# Designing a nanobody against an Mrr domain protein

The target is a restriction endonuclease type IV Mrr domain-containing protein from Catenulispora.

Target sequence: MSDALMWSPNNGSGSEATVVEVFSKWLAEQGWELTRLPAHGDYPDIDARHPDGRRLVVEAKGFTRDSSTDLDAGYGQLLRRMKGEPATTYALVVAGTVVRFAQRVPSEVRSALGISLYTVDFTGKVALVDGSPL

Starting nanobody, numbered sequentially: EVQLVESGGGLVQAGESLRLSCAASGSISGYEFLGWYRQPPGKQREGVAAIYGDGNIQYAESVKGRFAISKANAKNTVYLQMNSLRPEDTAVYYCKVILDFDMYWGQGTQVTVSS

Predicted complex (target, then binder):
Amino acid sequence: MSDALMWSPNNGSGSEATVVEVFSKWLAEQGWELTRLPAHGDYPDIDARHPDGRRLVVEAKGFTRDSSTDLDAGYGQLLRRMKGEPATTYALVVAGTVVRFAQRVPSEVRSALGISLYTVDFTGKVALVDGSPL
Amino acid sequence: EVQLVESGGGLVQAGESLRLSCAASGSISGYEFLGWYRQPPGKQREGVAAIYGDGNIQYAESVKGRFAISKANAKNTVYLQMNSLRPEDTAVYYCKVILDFDMYWGQGTQVTVSS
């Protein structure tokens, strides 16, 4: 009973782990190959490569009591990883319940920084909020 | 602490309608999420309809145009109007509410749609 309640695909409040799982599966369906990352350390939540030579670096945020601060930190995490590597793009993927915190940074600023914003909704569906489609 | 009680389930024939209710024991006016999920026989729980805290309403593709989620603030109740029911809609339906960063689930109500 309780496990079924916790397992639900992104239920609008999804944990970061659930957001990562759903988005990773969606990326794999789009032909992206996910880099294996250590469990600890200063690594992005998702690091993926496409056979066409592109790389994608993603920070994921789920719903928490501290979501307002967590979303701001997510932008900082992405900015620190922008080292000018060729063919590299950046995304922030968030649970639907916290997308409003990600949108406090105006879409024009995300565009100027090359950050795409995705949401994982309560059914587990991935949607581009704004930015470049993959 | 909020308790959620679903009602309105039952046995109906394909093409008929049902309205599910989810009564909360306390105010839901400050919600971050109001939603309905269902668990079909032998399958995992899946999202059906949701109202987010910003007022955005979303539906699973399989129910768009047939189901409608709503709420009545004065009654602290969330509703799911289910029209044009199909045998595939057979499931236990669960209400979920997120309020003050706490997640609450109802115990579920059975909906059975016969062909």

All structures, and all verdicts on whether binding rises or falls, are computed rather than measured.

## E32N

Should E32N be made, recognition of the target is predicted to deteriorate. The binder's E32, in CDR1, rests against target F63. The shorter, uncharged asparagine may lose that support, but this candidate has no reliable pose to confirm it.

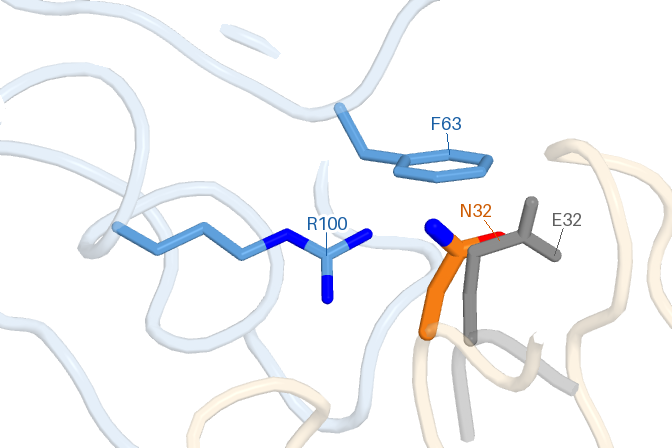
E32N near target F63 and R100, with the old side chain gray, the new one orange and target residues blue. In every panel, a dashed line is a polar contact in that particular model; the text follows the consensus of the predictions, so the two can differ.

## Y52N + Y59F + D100E

This trio makes the binder far less sticky in the model. In CDR2, Y52 lies against target G96 and T97 and hydrogen-bonds to the backbone of F122. Binder Y59 and D100 only graze target F122 and R65, respectively. Losing the tyrosine at 52 is the likeliest cause, though the substitutions come together and the new pose is uncertain.

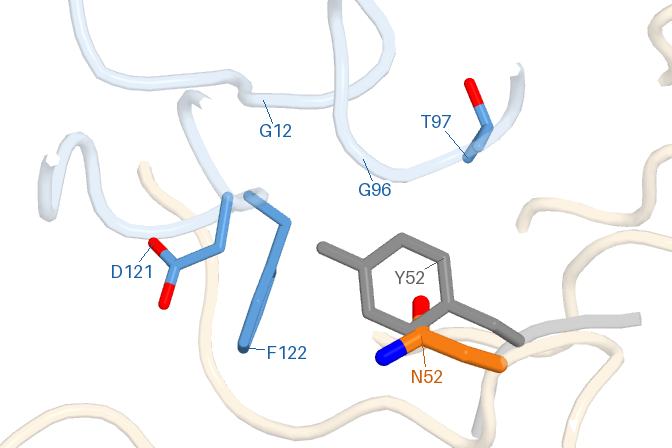
Y52N with target G12, G96, T97, D121 and F122.

## F101I

Predicted binding strength for F101I is lower than for the parent. The binder's F101, in CDR3, leans on target F63 and R65. Isoleucine stays hydrophobic but branches next to the backbone, which may fit poorly here. No dependable pose emerges.

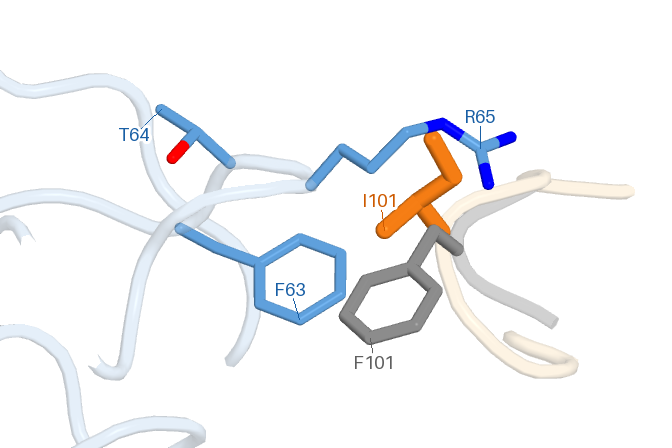
F101I laid onto the parent's pose, beside target F63, T64 and R65.

## A50Y + Y59V + K96H

With these three substitutions, recognition is expected to deteriorate sharply. The binder's small A50 sits against target F122, where tyrosine could be too bulky, and its Y59 brushes the same ring. Histidine may not reach target S13, which binder K96 hydrogen-bonds to. Without a trustworthy pose, these remain guesses.

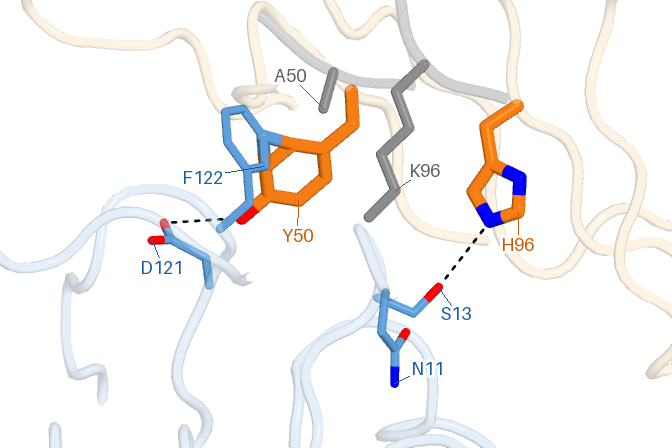
A50Y and K96H with target N11, S13, D121 and F122.

## F101T

F101T leaves the modelled binder less sticky, and its placement is unclear. Threonine branches like isoleucine and offers even less hydrophobic surface, so it probably cannot replace the ring's packing against target F63 and R65.

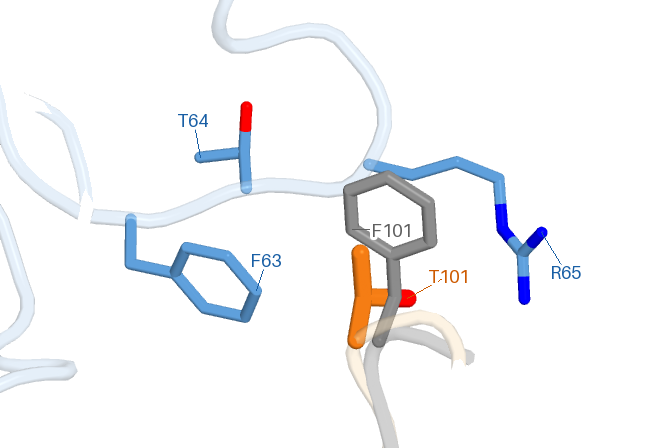
F101T laid onto the parent's pose, beside target F63, T64 and R65.

## N56R

Computed binding strength for N56R is higher than for the parent. The CDR2 asparagine has no lasting contact, whereas the longer arginine, a good hydrogen-bond donor, reaches the backbone of target G96. Elsewhere, binder D102 gains a salt bridge with target R65. Both may help, and this candidate becomes the parent.

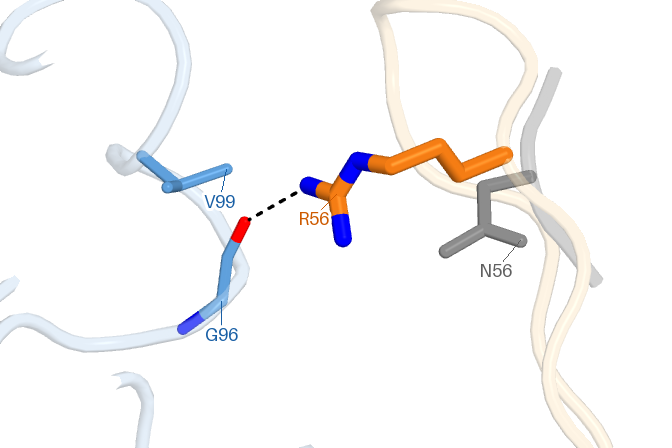
N56R with target G96 and V99.

## Y52L

Should Y52L be made, predicted recognition falls steeply. Leucine has neither the flat ring that covers target G96 and T97 nor a hydroxyl to offer the F122 backbone. The new pose is unresolved, but this single substitution suggests that hydrophobicity alone is not enough at binder position 52.

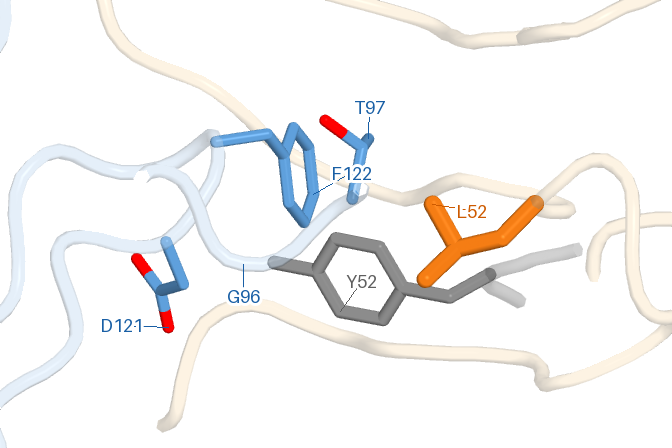
Y52L with target G96, T97, D121 and F122.

## E32N + Q58V + M103Q

Together, these render the binder stickier in the model. In CDR2, V58 keeps the glutamine's packing on target D121 and F122 with a compact, nonpolar side chain. In CDR3, binder M103 merely rests on target S13, while the glutamine amide hydrogen-bonds to it and the side chain also meets F63. Binder N32 leaves F63 and only skims target G96, T97, R100 and F101.

The pose shifts as well. The backbones of binder G30 and Y31 now hydrogen-bond to target R100, and Y52 gains target D121. Binder F33 and Y37 let go of target F122, and R56 loses its bond to G96.

E32N was unfavorable alone, so either its partners outweigh it or it suits the new pose. No one substitution can take the credit, and all three carry forward.

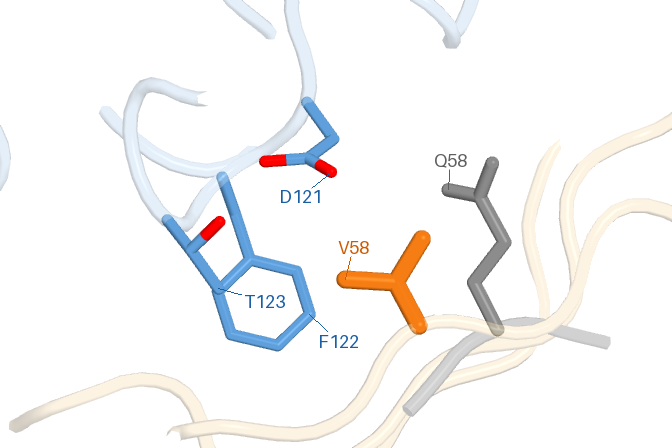
Q58V with target D121, F122 and T123.

## V58N

Binding strength for V58N is predicted to be far below the parent's. Asparagine hydrogen-bonds to target D121 but gives up valine's contact with F122, and binder Y52 stops packing on that ring too. Binder F33 returns to F122 and D54 picks up target Q103, apparently without compensating. Covering F122 from positions 52 and 58 seems worth more than the added hydrogen bonds.

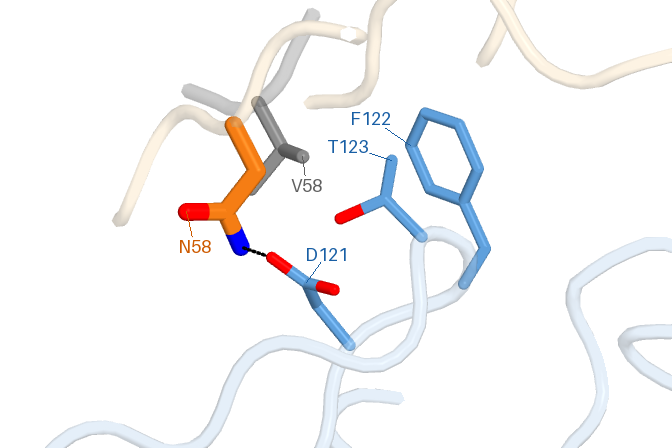
V58N with target D121, F122 and T123.

## F33L + Y52R + F101L

With this combination, recognition is expected to deteriorate. Binder L33 only grazes target T97, where phenylalanine packed. R52 gains a hydrogen bond to target T119 and a salt bridge with D121, but abandons T97 and F122. Binder L101 trades target S68 for F63 and S67, while keeping R65 and the target's own F101. The weakened grip on T97 and F122 plausibly explains the decline, though the effects are mixed together.

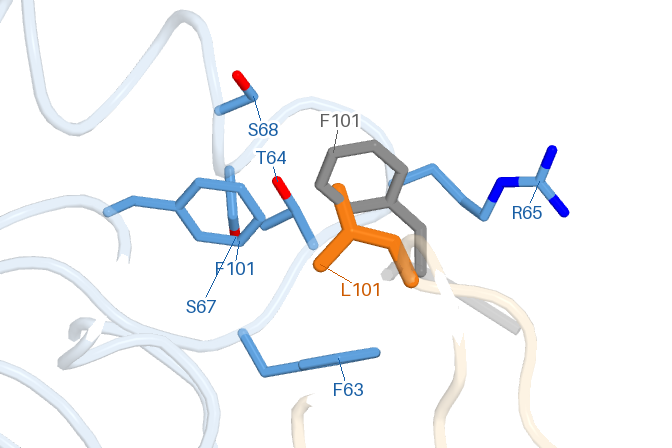
F101L with target F63, T64, R65, S67, S68 and F101.

## Y52I + I98V + F101Q

These substitutions make the modelled binder much less sticky. Binder I52 retains only target G96, and shortening I98 to valine keeps F63 but loses T97. Binder Q101 adds hydrogen bonds to the backbone of target D66 and S67, and F33 and Y37 regain target F122. Those gains apparently cannot offset the thinner packing around T97 and the loss of tyrosine's hydrogen bond.

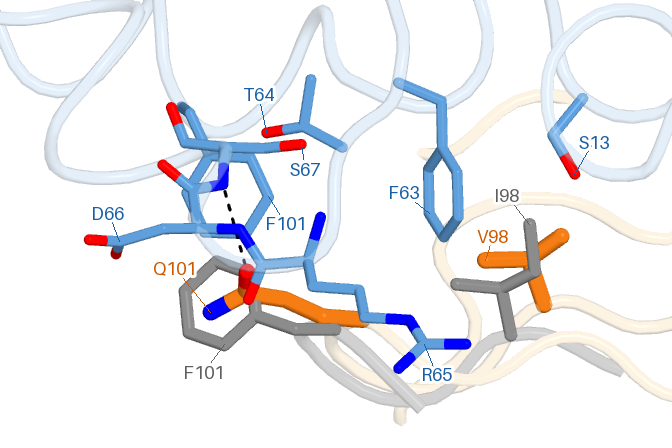
F101Q and I98V with target S13, F63, T64, R65, D66, S67 and F101.

## F101L

Predicted binding strength for F101L alone is higher than for the parent. The binder's phenylalanine touches target R65, S68 and F101, whereas leucine settles against F63, S67 and F101. Its flexible, nonpolar side chain seems to fit well between the two target rings.

Leucine branches farther from the backbone than isoleucine or threonine, which may matter, although those were tested before the pose shifted. The result also suggests that F33L, Y52R or both masked a useful change earlier. F101L joins the parent.

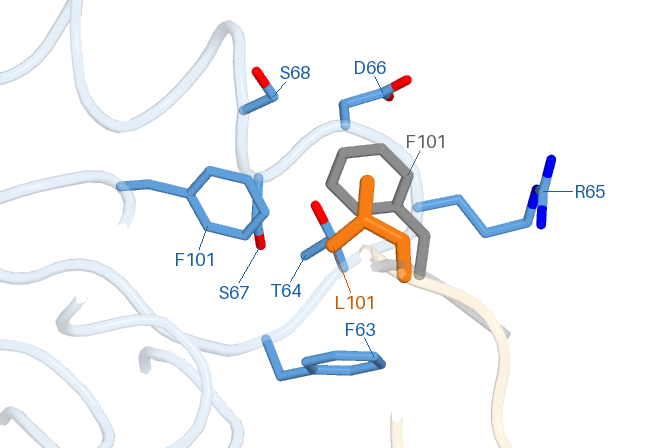
F101L with target F63, T64, R65, D66, S67, S68 and F101.

## F33Y + Y52D + Q103M

Should these three be made, computed recognition deteriorates badly. Binder Y33 still rests on target T97, but D52 holds only G96 and brings a negative charge to a site near target D121. Restoring methionine at binder position 103 loses both S13 and F63. A new hydrogen bond from the binder's G53 backbone to target R100 does not appear to make up for two weakened patches.

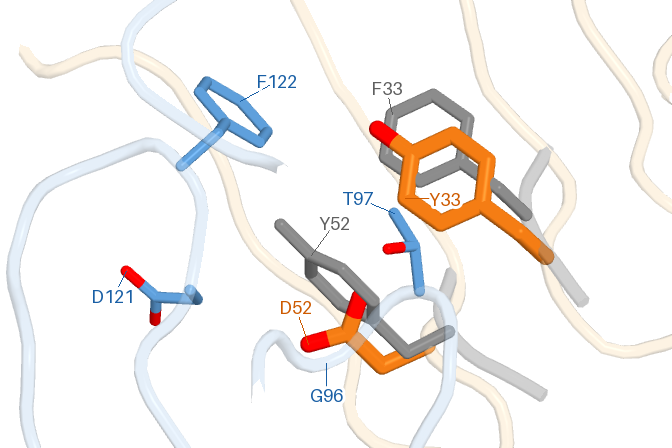
Y52D and F33Y with target G96, T97, D121 and F122.

## S29D + G30S + L101P

This set is predicted to render the binder far less sticky. In CDR1, D29 goes from no stable contact to brushing target R100, and S30 forms a backbone hydrogen bond with it. Proline at 101 touches only target R65, giving up F63, S67 and F101, and it constrains the CDR3 backbone. That makes it the leading suspect, even though binder D100 gains target F101 and F33 regains F122.

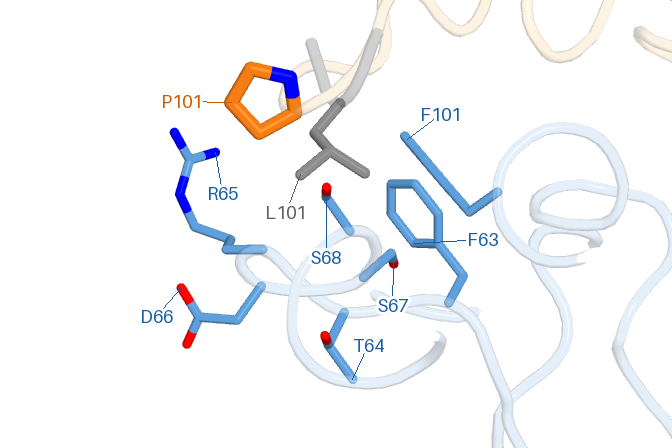
L101P with target F63, T64, R65, D66, S67, S68 and F101.

## K96N

Modelled binding strength for K96N is lower than for the parent. The binder's lysine hydrogen-bonds to target S13, which asparagine seems too short to reach. Binder Q103 also loses S13 and F63, so K96 may help hold that part of CDR3 in place. A salt bridge appears between binder R56 and target D121, but the parent stays.

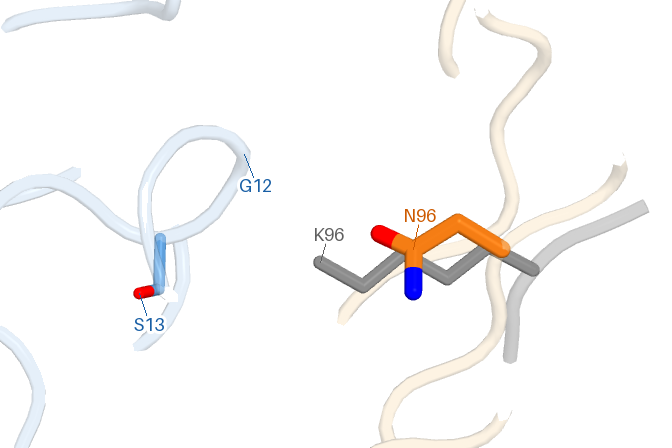
K96N with target G12 and S13.

## What this target wants from a binder

The best design carries E32N + N56R + Q58V + F101L + M103Q. It is predicted to bind far better than the starting nanobody, with a confidently modelled interface.

Final sequence: EVQLVESGGGLVQAGESLRLSCAASGSISGYNFLGWYRQPPGKQREGVAAIYGDGRIVYAESVKGRFAISKANAKNTVYLQMNSLRPEDTAVYYCKVILDLDQYWGQGTQVTVSS

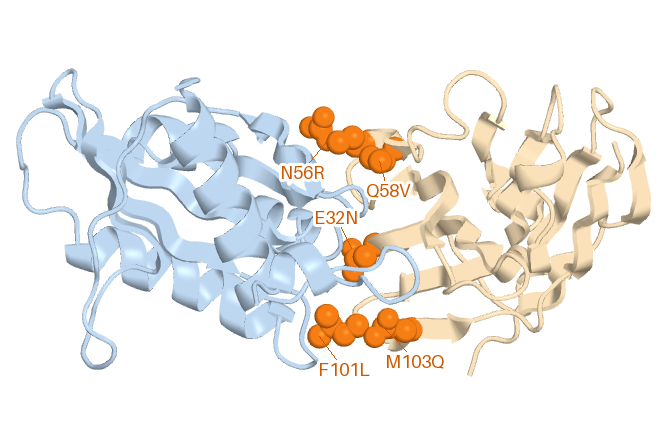
The final complex, with the target pale blue, the binder pale orange and side chains that differ from the start as orange spheres.

Around target G96, T97, D121 and F122, the predictions favor tyrosine at binder position 52, where it provides both broad packing and a backbone hydrogen bond. Every candidate replacing it fares worse, though only leucine was tested alone. Compact, nonpolar V58 helps cover F122, as does A50, while binder F33 and I98 supply hydrophobic contact with T97.

At target F63 and F101, the predictions favor leucine at binder position 101, with I98 also on F63. Target S13 suits long hydrogen-bonding side chains, here binder K96 and Q103. Target R100 is held by the CDR1 backbone at Y31. Arginine at binder position 56 helps when introduced, although its bond to G96 does not survive the shift in pose.

The predictions argue against shortening K96, putting asparagine at 58, or placing isoleucine, threonine and probably proline at 101. Above all, they discourage trading away packing on target T97 and F122 for extra polar contacts: new hydrogen bonds and salt bridges repeatedly appear in candidates that are expected to bind less well.